# Reshaping a nanobody against an HxlR-type helix-turn-helix protein

The starting design was a 119-residue nanobody, modelled against a largely helical HTH hxlR-type domain-containing protein from Candidatus Magasanikbacteria. Every structure and every effect on binding here was computed, and none was measured.

Target: MHIVYTLQSSSKRFCDLEKDLEGISTRTLTIKLKKLQAEKMLEKKYNGSYELTDKGHGLKTVIEAMKKYGEKYLI

Starting nanobody: QVKLEESGGGLVQAGRSLRLSCAASEHISSNYMMGWFRQAPGKERESVAVIDVGDGSTSYADSVKGRFTISRDNAKKTLYLQMNSLKPEDTAVYYCAAINRSDVLGTSWGQGTQVTVSS

With each chain numbered sequentially, the nanobody's framework residues F37 and W109 lay along the target helix bearing G58, T61, V62 and A65, while its E44 paired with target K60. CDR2 leaned on target Y69, and CDR3 reached a hydrophobic patch around target L59 and M66. Each variant carried swaps in the nanobody and faced the best design so far, the incumbent.

## 1. R101->H

We began in CDR3, where R101 made a salt bridge to target E71 and a backbone hydrogen bond to target L74. Summary for R101->H: a predicted setback. The variant had no dependable pose, perhaps because histidine, shorter and mostly neutral, could not keep the bridge.

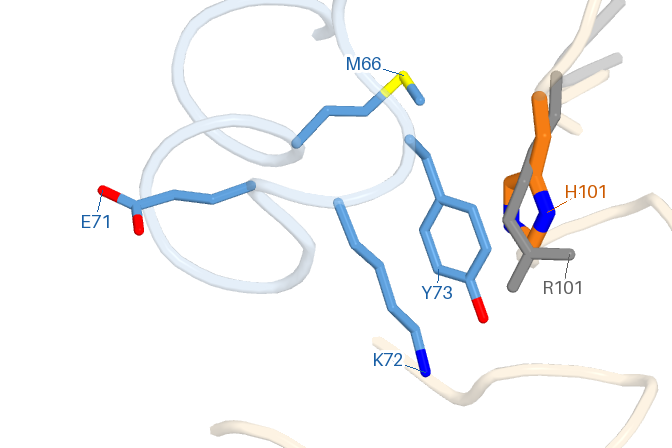
R101->H near target M66, E71, K72 and Y73, with the old side chain gray, the new one orange and the target blue. Throughout, dashed lines are the polar contacts of just the one model drawn; the text counts only contacts that most of the models share.

## 2. S59->Q, S102->Y, D103->W

In CDR2, S59 rested on target Y69; in CDR3, S102 grazed target L74, and D103 grazed L74 and I75. Against the incumbent, the predicted outcome was a loss. The placement became uncertain, possibly from crowding by larger side chains.

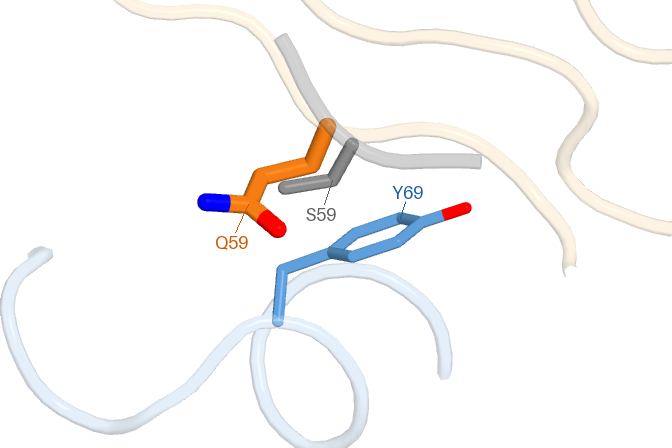
S59->Q beside target Y69.

## 3. V50->L, R101->Q, T107->L

V50 of CDR2 lay against target Y69, R101 held target E71, and T107 of CDR3 brushed target V62. Predicted binding moved downward. No clear arrangement emerged; the missing positive charge was one suspect, though either leucine could have contributed.

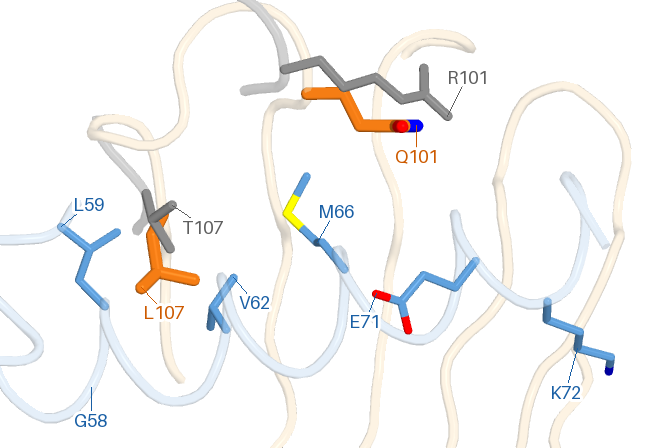
R101->Q and T107->L near target L59, V62, M66 and E71.

## 4. M33->N, S102->N, T107->E

M33 of CDR1 leaned on target E71, while S102 and T107 only skimmed target L74 and V62. Together, these polar swaps were a predicted setback. The docking was unreliable, and burying glutamate near a hydrophobic patch may have been costly.

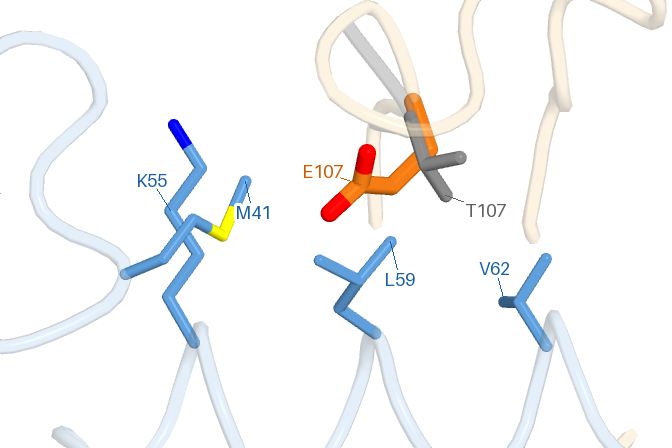
T107->E, laid onto the earlier pose, near target M41, K55, L59 and V62.

## 5. M33->E, R101->T, T107->L

Here both M33 and R101 touched target E71, and T107 lay at the edge of target V62. The computed outcome against the incumbent was a loss, with no settled pose. Removing a positive charge and adding a negative one near E71 plausibly created repulsion.

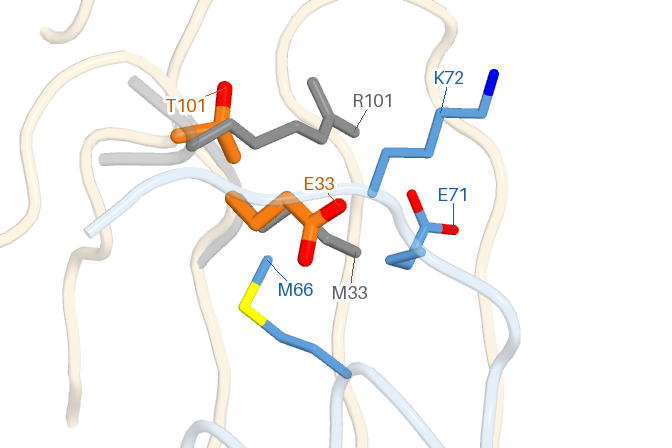
R101->T and M33->E, laid onto the earlier pose, near target M66, E71 and K72.

## 6. M33->L, S102->D, L105->F

M33 met target E71 and S102 grazed L74, while L105 of CDR3 nestled among target K35, L36, M41, L59 and I75. The predicted direction for binding was downward. The nanobody could not be placed reliably; phenylalanine may have overfilled that pocket, but it was not tested alone.

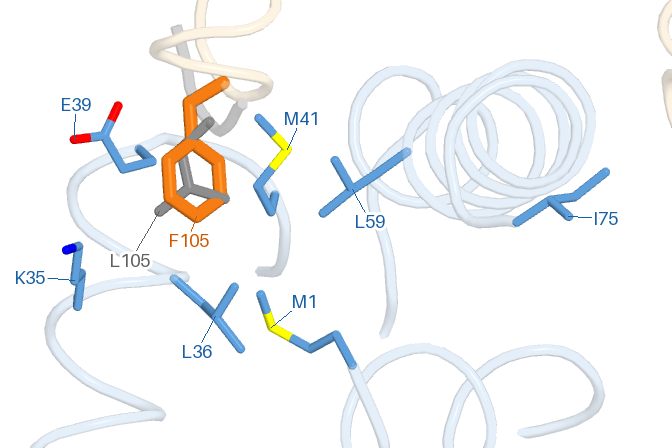
L105->F among target K35, L36, M41, L59 and I75.

## 7. R101->V, D103->Y, L105->V

These CDR3 swaps replaced the partner of target E71, a light contact with the target's tail, and the leucine in the pocket. In summary, they were a predicted setback. The pose was doubtful, perhaps because valine could neither pair with E71 nor fill leucine's space.

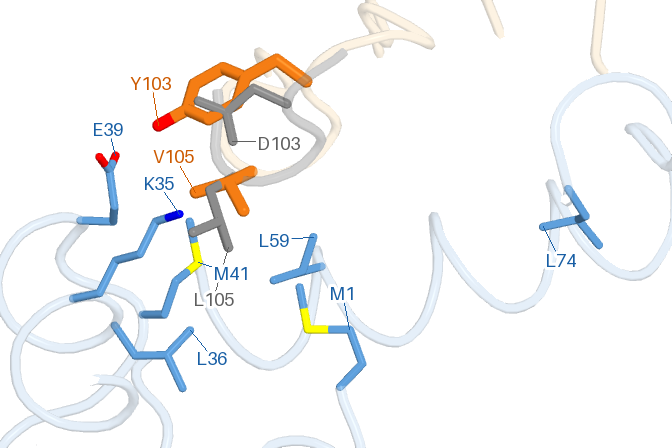
L105->V and D103->Y near target L36, M41, L59 and L74.

## 8. R101->D

This swap reversed the charge of the residue bridging to target E71. Relative to the incumbent, it was a predicted loss, without a trustworthy pose. Every replacement at 101 had fared worse, two of them alone, suggesting that this arrangement relied on arginine's reach and charge.

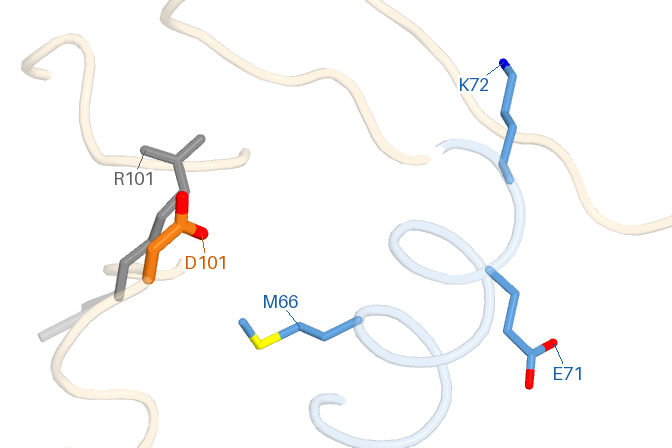
R101->D near target M66, E71 and K72.

## 9. S59->Y, V104->W, L105->I

S59 touched target Y69 and L105 filled its pocket. V104 of CDR3 contacted target L59, M66, Y73 and I75, with a backbone bond to L74. Expected binding went down. No convincing complex formed, and tryptophan may have been too large for valine's enclosed position.

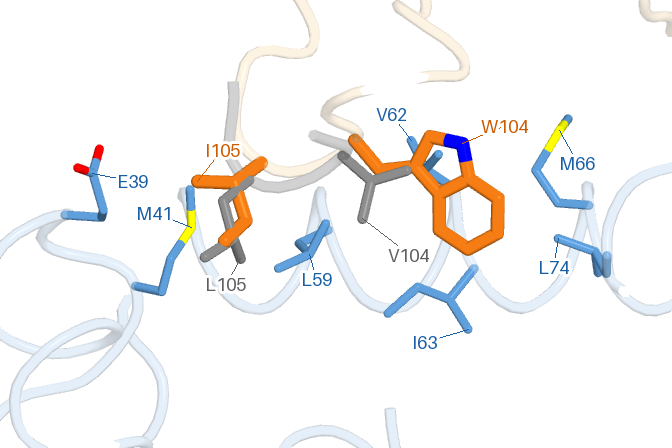
L105->I and V104->W near target M41, L59, V62, I63 and M66.

## 10. S102->D

S102 made only glancing contact with target L74. Summary for this swap: a predicted improvement, and a new incumbent. Aspartate touched L74 just as lightly, but neighboring R101 now lay against target M66. The loop may have settled differently, though the contacts explained little. Variant 6's loss now seemed to involve its other swaps.

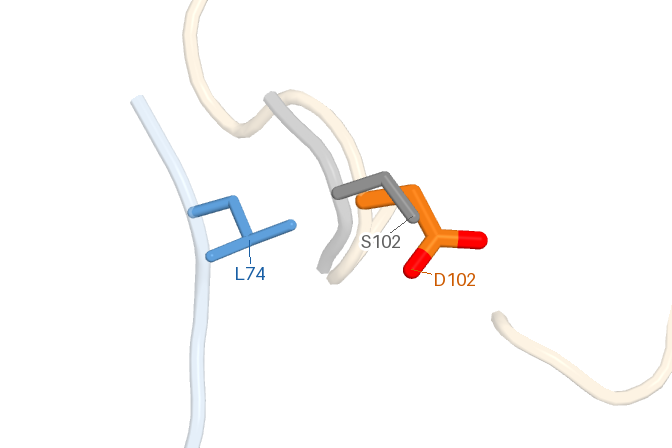
S102->D beside target L74.

## 11. S57->N, L105->E, G106->L

S57 of CDR2 and G106 of CDR3 had no lasting target contacts, while L105 touched target K35, E39, M41, L59 and I75. Against the incumbent, the predicted outcome was a gain, and all three swaps were kept.

The pose shifted. E105 reached the target's H2, I3 and V4, hydrogen bonding to the backbone of I3 and V4 and forming a salt bridge with K32. L106 settled against target K35 and L36, and N57 against Y69 and Y73. The nanobody's M33 moved from target E71 to Y69, its D52 escaped E71's like charge, and its S47 lost a hydrogen bond to Y69.

Carboxylates suit the free backbone NH groups at a helix's start, so E105 may have anchored the new pose while L106 took over some hydrophobic packing. No swap could claim the credit alone.

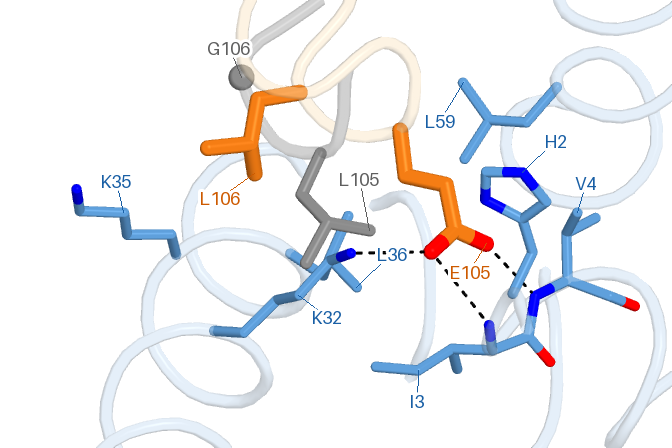
L105->E and G106->L, with the old binder laid onto the new pose, near target I3, V4, K32, K35 and L36.

## 12. D55->S, I99->V, E105->R

D55 of CDR2 grazed target Y69, I99 of CDR3 covered target V62 and M66, and E105 held target I3, V4 and K32. Predicted binding fell sharply.

The pose shifted again. R105 paired with target E39 but sat near positively charged K35, and the nanobody's D103 lost its bridge to target K32. V99 no longer reached M66, while S55 still grazed Y69. Arginine cannot accept backbone hydrogen bonds as glutamate did, which probably mattered, as may the thinner packing.

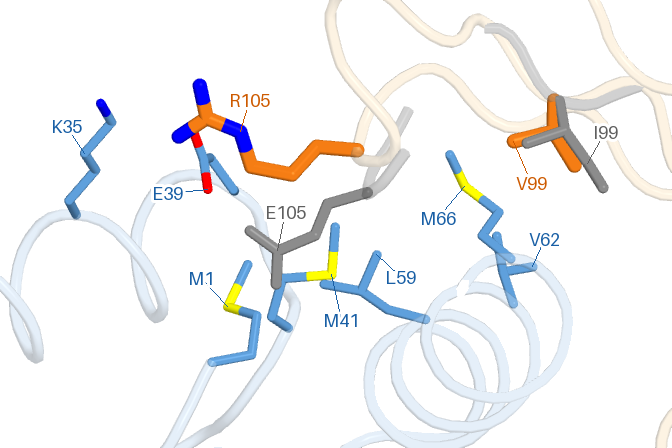
E105->R and I99->V, with the old binder laid onto the new pose, near target K35, E39, V62 and M66.

## 13. V50->I, D52->E, L106->F

In CDR2, V50 touched target M66 and Y69, and D52 hydrogen bonded to Y69; L106 lay on target K35 and L36. The set was a large predicted setback. It yielded no reliable pose, perhaps because each swap enlarged a residue that already fitted.

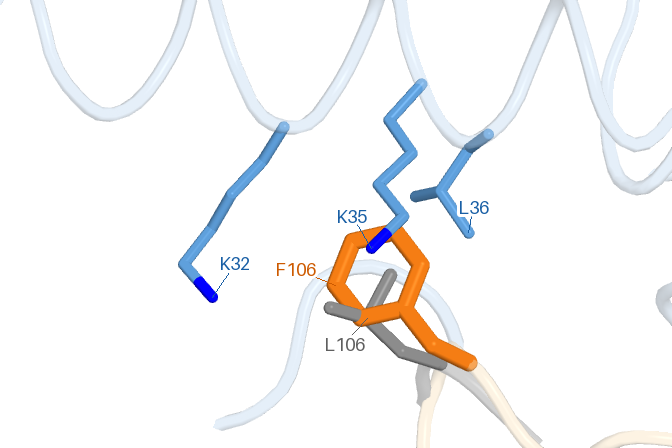
L106->F near target K32, K35 and L36.

## 14. N57->I, T107->K, S108->R

N57 rested on target Y69 and Y73. In CDR3, T107 skimmed target M41, L59 and V62, and S108 brushed E39. The computed outcome against the incumbent was a heavy loss. With the placement unresolved, the contacts could not single out a cause.

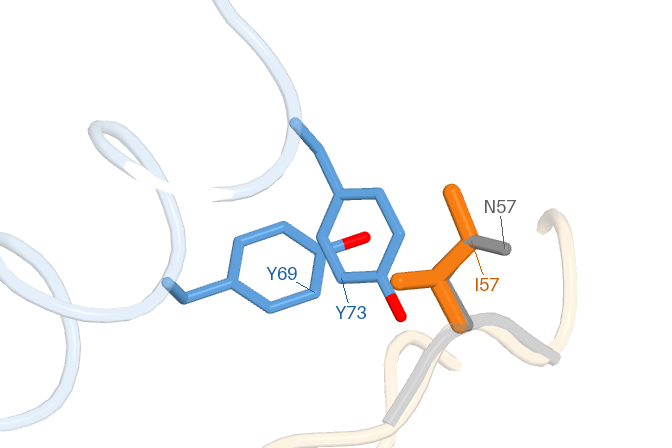
N57->I, laid onto the earlier pose, beside target Y69 and Y73.

## 15. N57->I

Next came the same swap alone, at the contact with target Y69 and Y73. The predicted direction was steeply downward, again with no firm pose. This swap was therefore enough to account for the previous loss. Branched, nonpolar isoleucine may have fitted the tyrosines or the loop's shape less well than asparagine.

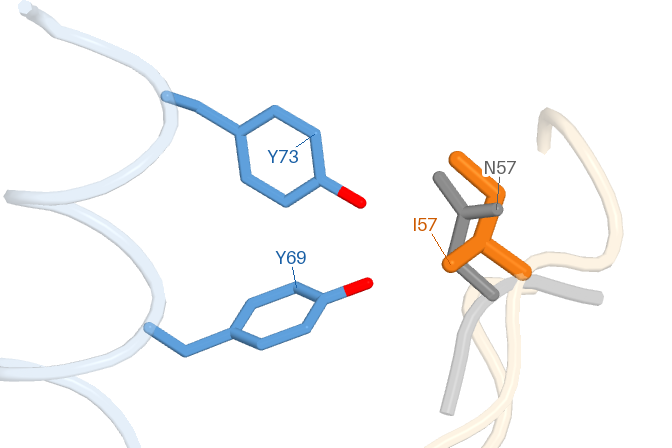
N57->I beside target Y69 and Y73.

## 16. D52->E, T58->R, L106->A

D52 bonded to target Y69, T58 of CDR2 made backbone hydrogen bonds to target K72 and Y73, and L106 covered K35 and L36. In summary, this was a major predicted setback, leaving the docking uncertain. Glutamate may have overshot Y69, arginine may have repelled K72, and alanine offered little packing surface.

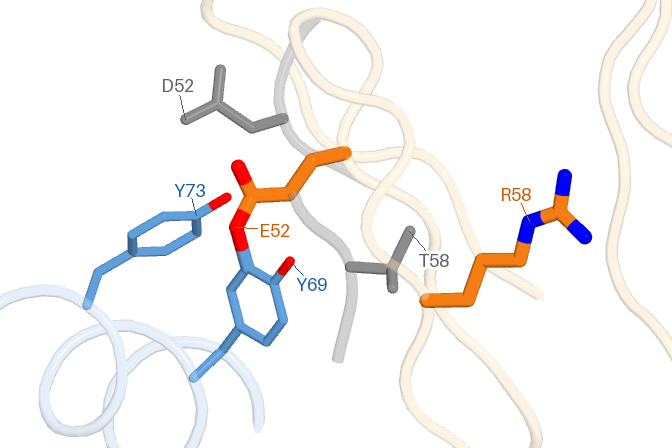
T58->R and D52->E near target Y69 and Y73.

## 17. S59->D, V104->S, S108->K

S59 lay on target Y69, V104 on target V62, I63 and M66, and S108 just reached E39. Compared with the incumbent, this was a predicted gain, and the variant took its place.

D59 formed salt bridges with target K68 and K72, and K108 with target E39. S104 barely met the hydrophobic patch, but the nanobody's T107 now pressed on target L59. Its D62 gave up a bridge to target K68, and its L106 left target L36. The new charge pairs probably outweighed the lost packing, although no swap was isolated.

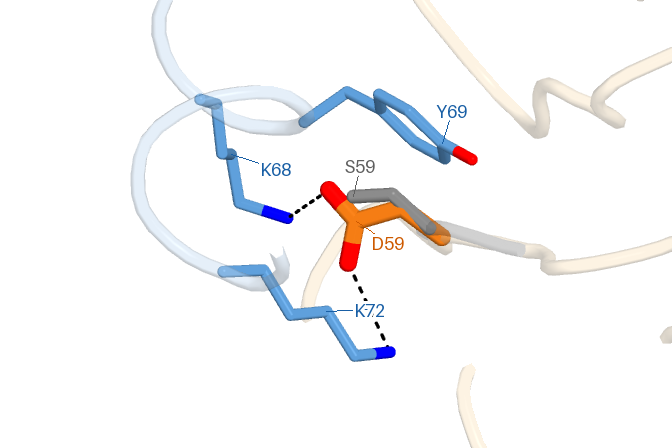
S59->D near target K68, Y69 and K72.

## 18. N57->S, E105->L, T107->A

N57 touched target Y69 and Y73, E105 gripped the target's N-terminal end and K32, and T107 covered target L59 and V62. Predicted binding dropped steeply. No credible pose remained, plausibly because the swaps trimmed two packing contacts and removed the carboxylate anchor.

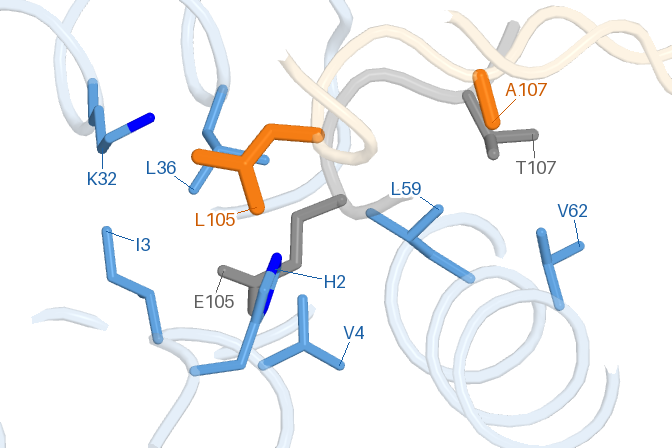
E105->L and T107->A near target I3, V4, K32, L59 and V62.

## What the target wants

The best design was variant 17, carrying S57->N, S59->D, S102->D, V104->S, L105->E, G106->L and S108->K. It was predicted to bind far better than the start, with moderate confidence in its interface.

Final nanobody: QVKLEESGGGLVQAGRSLRLSCAASEHISSNYMMGWFRQAPGKERESVAVIDVGDGNTDYADSVKGRFTISRDNAKKTLYLQMNSLKPEDTAVYYCAAINRDDSELTKWGQGTQVTVSS

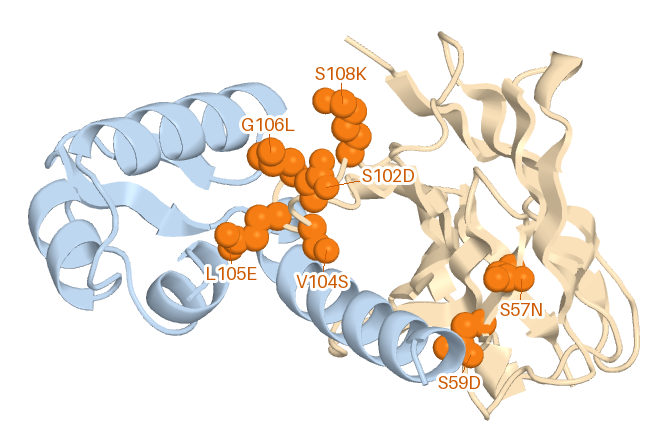
The final complex, with the target pale blue, the binder pale orange and the changed side chains as orange spheres.

The predictions favored a hydrophobic center, with binder M33, F37, V50, I99, T107 and W109 covering target L59, V62, A65, M66 and Y69. Around target Y69, they favored compact polar residues: binder D52 and, most clearly, N57.

At the rim, they favored complementary charges: binder E44 for target K60, D59 for K68 and K72, K108 for E39, and D103 and E105 for K32. E105 also met the backbone of target I3 and V4, with L106 alongside on K35. The D102 swap helped on its own, for less evident reasons.

The predictions argued against isoleucine at binder position 57 and, in the starting pose, against replacing R101. More tentatively, since those swaps came in groups, they disfavored large aromatics in CDR3, lengthening D52, and giving up E105 once the pose had formed around it.